# Fitting a nanobody to a recombinase surface

This site mixes aromatic rings and oily side chains with polar and charged groups. A binder must cover the greasy parts while replacing the hydrogen bonds that polar atoms lose when water leaves.

The target is a resolvase/invertase-type recombinase catalytic domain-containing protein from an unclassified Flavobacterium. All structures and binding effects here are computed, not measured.

Target: MTAVYTIEQNISTQENIVDGAKVYIDNVRGSVKFSDRTEGKKLMLEIENGNVKELHVHSIDRLGKNTIDILSTINLITSYGCNVIADKEGLQMLIDGKENPIAKMMIGILSTLSDKTLNEWKDY

Starting nanobody: QVQLVESGGGLVQPGGSLRLSCVDSRSIIGRYINNWYRQAPGKERELVAALYRNGNANYADSVKGRFTISRDNAKNTVYLQMRDLKPEDTAVYYCNLKEGSFSTNSPWGQGTQVTVSS

The predicted pose of the binder on its target:
Amino acid sequence: MTAVYTIEQNISTQENIVDGAKVYIDNVRGSVKFSDRTEGKKLMLEIENGNVKELHVHSIDRLGKNTIDILSTINLITSYGCNVIADKEGLQMLIDGKENPIAKMMIGILSTLSDKTLNEWKDY
Amino acid sequence: QVQLVESGGGLVQPGGSLRLSCVDSRSIIGRYINNWYRQAPGKERELVAALYRNGNANYADSVKGRFTISRDNAKNTVYLQMRDLKPEDTAVYYCNLKEGSFSTNSPWGQGTQVTVSS
């Protein structure tokens, strides 16, 4: 299915949602990391179970409290093969199930600026 | 460190089948995206198949319907079942892991050679 995630209760924002999509709305302050959000947790369960193919957000900033949280959330969602489509950035994370080169460049820049390491390999 | 060992390659006639194996003695394969790549001489390494954390798979168009990726978590092994092999499938095949789609690949192993020739 297609899912939409938002943290705002603006009715006009909801009217732009893809028909037939399931909507997850959190009423939280931006300082709450994504994994602690009630509706974010429900969404992640459905993604983990393979029930969500595409996730739409207005902007990637909806997916975390800071850049590190946003990058971790995007990486986790896509690790299940679920695409992330961000309207403000005009960007989808996957194309045909593979990383979008433009998204990869954006992720690389943000990772460098945030000192987030997505790429460490170490012993258990 | 993560160290993946590929095996099961060989020389096979067109139309033949091979099953590649990928073993990691030190990681939990089912907690990663499991990938198979291939690299033919003079070409860039290309993704052939990906097995996502929830068991869904994605394939390159050139191998859809012929190749199947799977894993056996009890044996810490990822497989690539190749059927109806073609000369164009000739390459060194590599497996690896990713934590997520935007993570780097795990360190590359030596790979296993697949040669499809009459």
């Amino acid at each position: 299915m297609t899912a939409v995630y938002t943290i705002e209760q603006n009715i006009s924002t909801q009217e732009n949602i893809v028909d037939g999509a399931k909507v997850y709305i959190d009423n939280v302050r931006g300082s709450v990391k994504f994994s602690d959000r009630t509706e974010g947790k429900k969404l992640m369960l459905e993604i983990e179970n393979g029930n969500v193919k595409e996730l739409h957000v207005h902007s990637i900033d909806r997916l975390g409290k800071n850049t590190i949280d946003i990058l971790s959330t995007i990486n986790l969602i896509t690790s299940y093969g679920c695409n992330v489509i961000a309207d403000k950035e005009g960007l989808q994370m996957l194309i045909d199930g593979k990383e979008n080169p433009i998204a990869k460049m954006m992720i690389g820049i943000l990772s460098t600026l945030s000192d987030k390491t997505l790429n460490e390999w170490k012993d258990y | 460190q993560v160290q993946l060992v590929e095996s099961g390659g060989g020389l096979v006639q067109p139309g033949g089948s091979l099953r590649l194996s990928c073993v990691d003695s030190r990681s939990i394969i089912g907690r990663y995206i499991n990938n198979w790549y291939r690299q033919a001489p003079g070409k860039e390494r290309e993704l052939v198949a990906a097995l996502y954390r929830n068991g869904n798979a994605n394939y390159a168009d050139s191998v859809k319907g012929r190749f199947t990726i799977s894993r056996d978590n009890a044996k810490n092994t990822v497989y690539l079942q190749m059927r109806d092999l073609k000369p164009e499938d000739t390459a060194v095949y590599y497996c690896n892991l990713k934590e997520g789609s935007f993570s780097t690949n795990s360190p590359w192993g030596q790979g296993t050679q697949v040669t499809v020739s009459s």

Numbering runs sequentially along each chain, without antibody conventions. Edits are always to the binder, whose binding loops are CDR1, CDR2 and CDR3. Each mutant is compared with the template, the best design so far.

## Along the target's Asn75–Tyr80 helix

In CDR3, Ser103 hydrogen-bonds to target Asn75. What does serine 103 to tyrosine do?

Prediction: The mutant is a poorer predicted binder. The ring rests against target Asn75 and Leu118 and bonds to Leu118's backbone. These contacts apparently cannot replace serine's bond to Asn75.

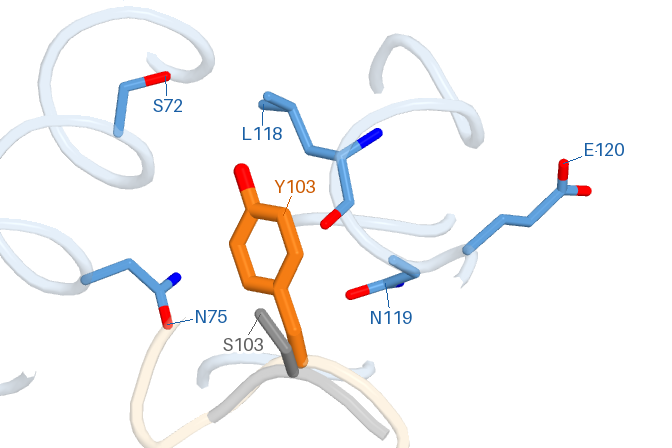
Serine 103 (gray) to tyrosine (orange), with target residues including Asn75 and Leu118 in blue. Throughout, dashed lines are the polar contacts of just the one model drawn; the text follows the consensus of the predictions, so the two can differ.

Arg53 in CDR2 lies against target Ser79 and Tyr80, hydrogen-bonding to both. How does arginine 53 to threonine fare?

Prediction: A poorer predicted binder results. Threonine bonds to target Ser79's backbone and touches Tyr80, but loses the Tyr80 bond and the Ser79 packing, probably for lack of reach.

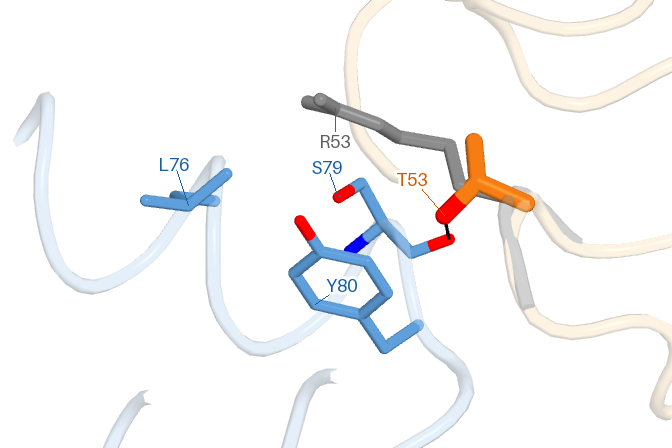
Arginine 53 to threonine, beside target Ser79 and Tyr80.

Ile28 in CDR1 has no steady contact, while Ser103 bonds to target Asn75. What about isoleucine 28 to methionine with serine 103 to glutamine?

Prediction: This is a poorer predicted binder. Methionine finds no partner. Glutamine, like tyrosine, reaches target Leu118 and gives up the Asn75 bond, suggesting that position 103 suits a short side chain.

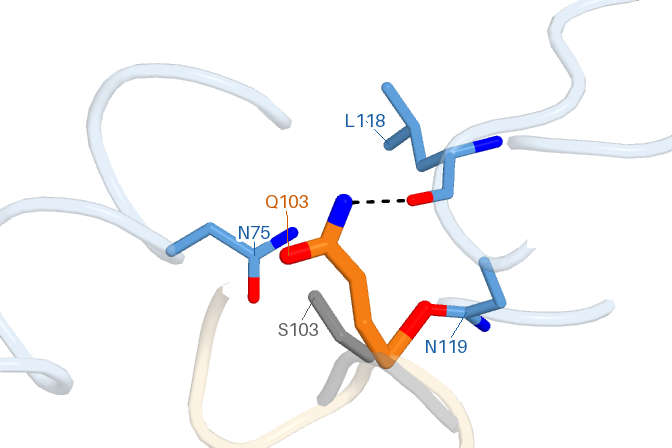
Serine 103 to glutamine, with target Asn75, Leu118 and Asn119.

Arg26 in CDR1 touches target Tyr124, and Gly100 in CDR3 grazes target Asn75 and Ser79. What follows from arginine 26 to phenylalanine plus glycine 100 to asparagine?

Prediction: The pair makes a much poorer predicted binder, with no reliable placement on the target. The loop may need glycine's compactness or flexibility, but either edit could be responsible.

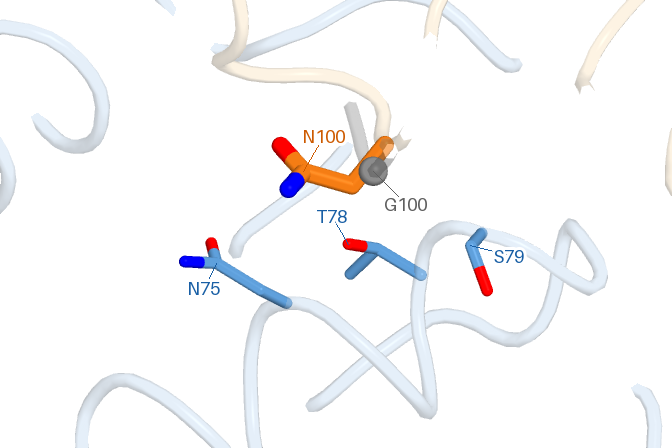
Glycine 100 to asparagine, near target Asn75, Thr78 and Ser79.

## The target's Leu94–Glu99 loop and Trp121

Asn58 in CDR2 bonds to the backbone of target Asp96. What happens with asparagine 58 to phenylalanine?

Prediction: Predicted binding is about unchanged, and the template stays. The ring lies against target Asp96 and Gly97, perhaps trading a hydrogen bond for equally useful packing.

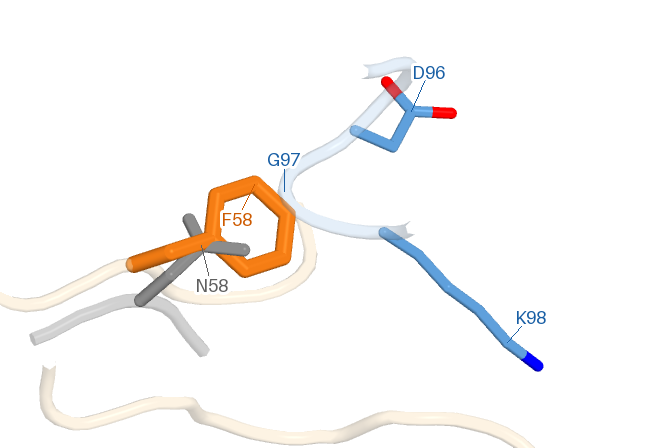
Asparagine 58 to phenylalanine, beside target Asp96 and Gly97.

Tyr32 in CDR1 touches target Trp121, and Ser101 in CDR3 bonds to target Asn75 and Thr78. How do tyrosine 32 to phenylalanine and serine 101 to isoleucine fare together?

Prediction: The mutant is a better predicted binder and becomes the template. Phenylalanine contacts both target Trp121 and Tyr124, while isoleucine nestles against target Thr78, Leu94 and Glu99. Covering more nonpolar surface plausibly helps, though the two contributions cannot be separated.

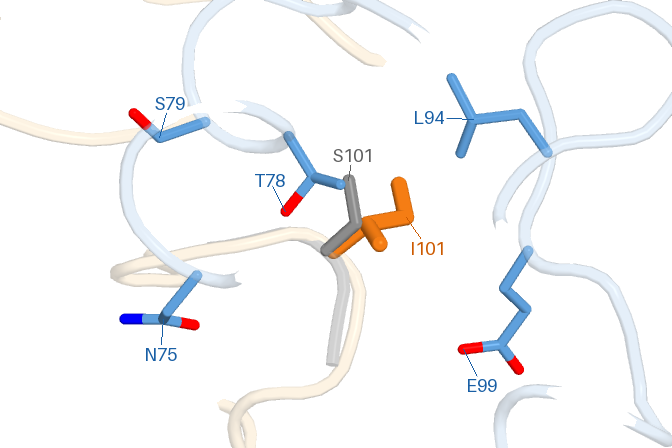
Serine 101 to isoleucine, among target Thr78, Leu94 and Glu99.

In CDR3, Thr104's backbone bonds to target Asn119 and Trp121, and Ser106 touches that tryptophan. What comes of threonine 104 to tyrosine with serine 106 to alanine?

Prediction: Together they give a poorer predicted binder. Neither new residue holds a steady contact, and binder Phe32 loses target Trp121. The edits may disturb how the loop lies along that ring.

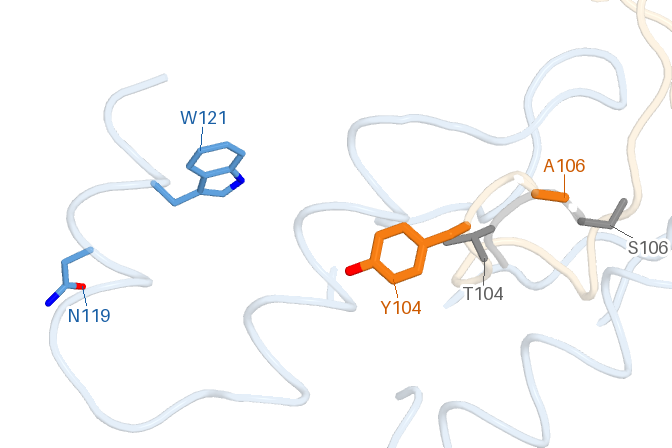
Threonine 104 to tyrosine and serine 106 to alanine, near target Asn119 and Trp121.

Phe32 touches target Trp121 and Tyr124, whereas Gly55 in CDR2 has no steady partner. What about phenylalanine 32 to tyrosine with glycine 55 to aspartate?

Prediction: The mutant is a comparable predicted binder, so the template stands. Tyrosine keeps only target Trp121, and aspartate makes no lasting contact. Either ring seems acceptable here, hinting that Ile101 drove the earlier gain.

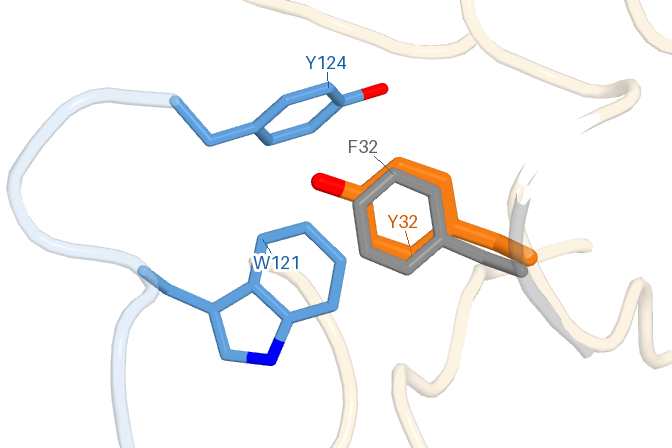
Phenylalanine 32 to tyrosine, with target Trp121 and Tyr124.

## Around the target's Met93 and Tyr80

Phe102 in CDR3 sits among target Met93, Glu99, Ala103, Lys104 and Ile107. What does phenylalanine 102 to asparagine do?

Prediction: It yields a better predicted binder, the new template. Asparagine still touches target Met93, Ala103 and Ile107, and adds a hydrogen bond to Met93's backbone. This largely greasy pocket apparently rewards satisfying a polar backbone group.

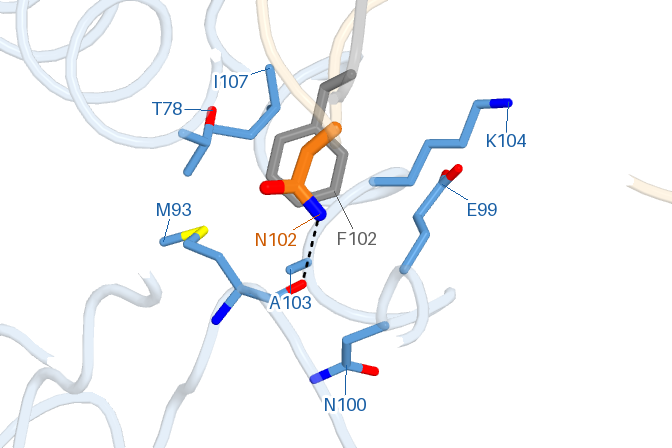
Phenylalanine 102 to asparagine, among target Met93, Ala103 and Ile107.

Phe32 meets target Trp121 and Tyr124, and Tyr52 in CDR2 covers target Ser79, Tyr80 and Gly81. How does phenylalanine 32 to valine with tyrosine 52 to histidine turn out?

Prediction: A much poorer predicted binder emerges, without a dependable pose. Both side chains shrink, possibly weakening two separate supports at once.

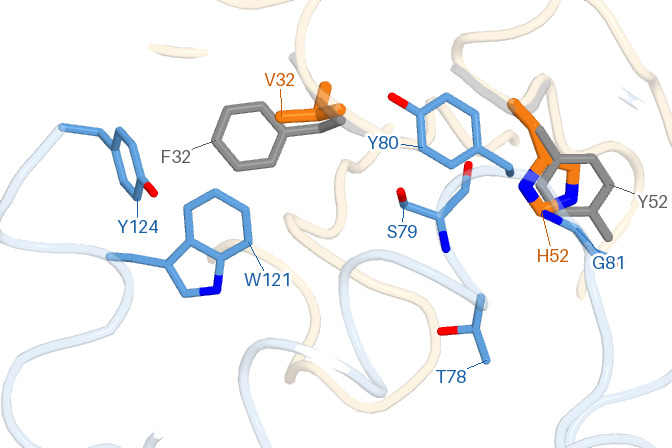
Tyrosine 52 to histidine and phenylalanine 32 to valine, overlaid on the earlier pose near target Tyr80 and Trp121.

Ile29 in CDR1 lacks a steady contact, and Asn54 in CDR2 touches target Tyr80. What follows from isoleucine 29 to serine plus asparagine 54 to serine?

Prediction: This better predicted binder becomes the template. Ser54 bonds to target Tyr80's backbone, and binder Arg53, Asn56 and Ser103 gain bonds to target Tyr80, Gly50 and Asn75, respectively. A smaller residue may seat CDR2 more snugly, though Ser29 could contribute without touching the target.

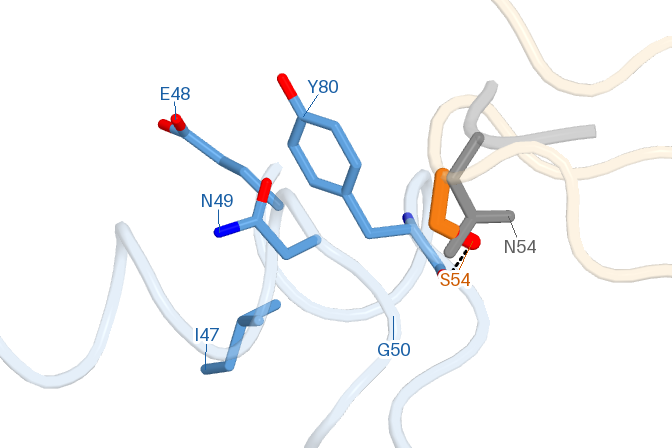
Asparagine 54 to serine, near target Gly50 and Tyr80.

## The target's aromatic rings and nearby pocket

Phe32 contacts target Trp121 and Tyr124, and the backbone of Asn105 in CDR3 bonds to that tryptophan. What about phenylalanine 32 to tyrosine with asparagine 105 to isoleucine?

Prediction: The result is a much poorer predicted binder. The nanobody shifts, and both positions lose their contacts. Tyrosine was tolerated earlier, so suspicion falls on isoleucine, whose branching may reshape the loop.

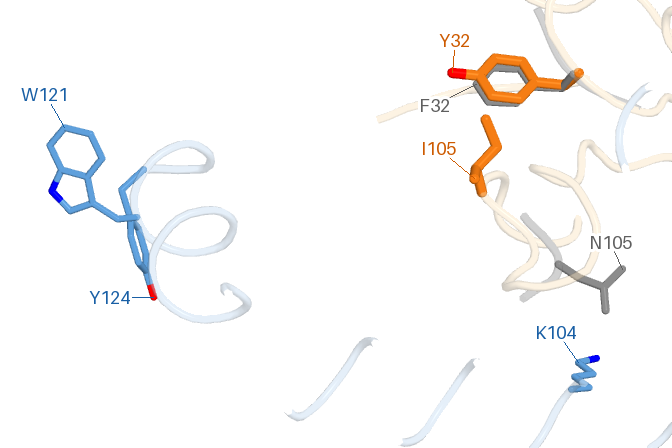
Phenylalanine 32 to tyrosine and asparagine 105 to isoleucine, with target Trp121 and Tyr124.

Phe32 rests on target Trp121 and Tyr124, while Ser54 bonds to target Tyr80's backbone. How do phenylalanine 32 to isoleucine and serine 54 to aspartate fare?

Prediction: They make a much poorer predicted binder that has no convincing placement. Isoleucine removes a ring, and aspartate brings negative charge near target Glu48. Either could be costly.

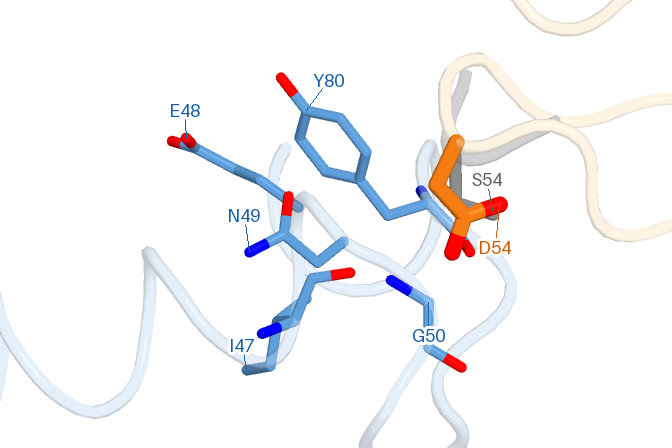
Serine 54 to aspartate, overlaid on the earlier pose near target Glu48 and Tyr80.

Tyr52 spans target Ser79, Tyr80 and Gly81. What happens with tyrosine 52 to lysine?

Prediction: This single edit gives a much poorer predicted binder, and the pose becomes uncertain. Considering histidine too, the uncharged patch seems to want a broad ring.

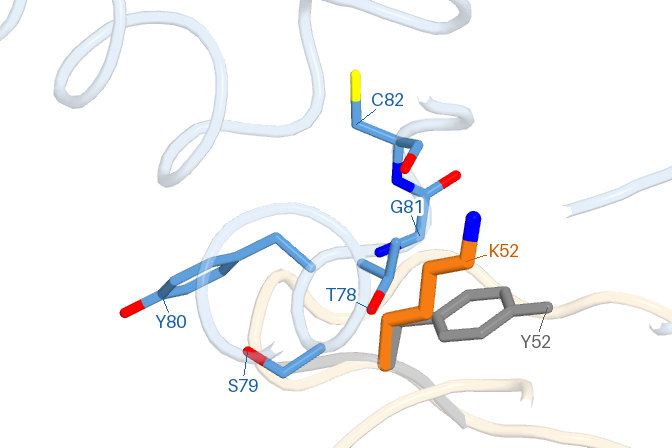
Tyrosine 52 to lysine, overlaid on the earlier pose beside target Ser79, Tyr80 and Gly81.

Arg53 packs against and bonds to target Ser79 and Tyr80. What does arginine 53 to leucine do?

Prediction: The mutant is a much poorer predicted binder. Leucine keeps the packing and the backbone bond to target Ser79 but, like threonine, loses the Tyr80 bond. That bond also vanished harmlessly in other mutants, so contacts alone do not explain so large a drop.

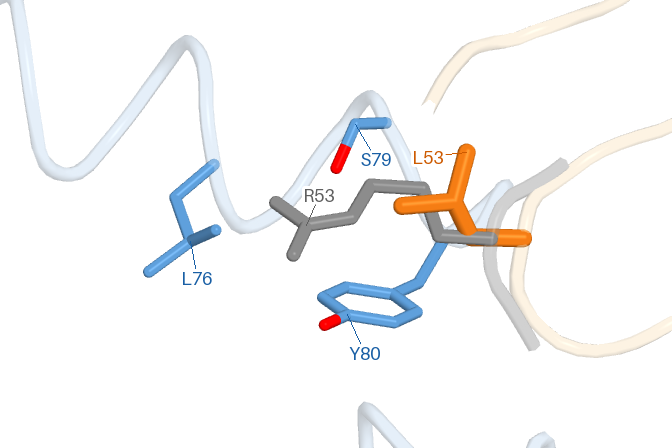
Arginine 53 to leucine, beside target Ser79 and Tyr80.

Ser54 and Asn102 bond to the backbones of target Tyr80 and Met93, respectively. What comes of serine 54 to aspartate with asparagine 102 to tryptophan?

Prediction: Here is a much poorer predicted binder, with no trustworthy pose. Tryptophan may overfill a pocket that accepted phenylalanine, and aspartate is again suspect, though never tested alone.

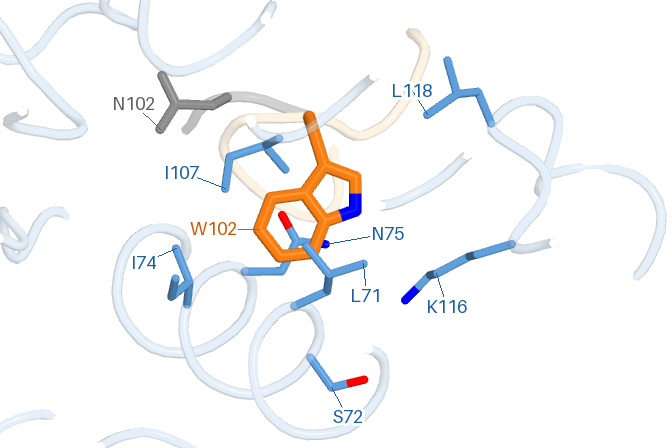
Asparagine 102 to tryptophan, near target Ile74, Asn75 and Ile107.

## What this target wants

The best design carries Ser29, Phe32, Ser54, Ile101 and Asn102. It is a much better predicted binder than the start, with a confidently modelled interface.

Final nanobody: QVQLVESGGGLVQPGGSLRLSCVDSRSISGRFINNWYRQAPGKERELVAALYRSGNANYADSVKGRFTISRDNAKNTVYLQMRDLKPEDTAVYYCNLKEGINSTNSPWGQGTQVTVSS

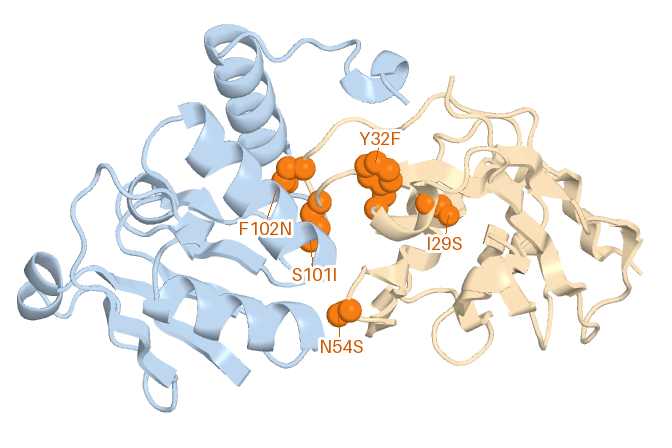
The final complex, with the target pale blue, the binder pale orange and changed side chains as orange spheres.

At target Ser79–Gly81, the predictions favor binder Tyr52's broad ring, Arg53's long polar side chain and a small, neutral hydrogen-bonder at 54. In CDR3, they favor a hydrophobic residue at 101 against target Leu94, a compact amide at 102 for target Met93's backbone, and serine at 103 for target Asn75. Target Trp121 appears to want an aromatic residue at binder position 32, with binder residues 104–107 lying undisturbed alongside.

The predictions discourage replacing binder Tyr52 or Arg53 and enlarging Ser103. On the weaker evidence of paired edits, they also disfavor aspartate at 54, aliphatic residues at 32, and added bulk at 100, 102, 104 or 105.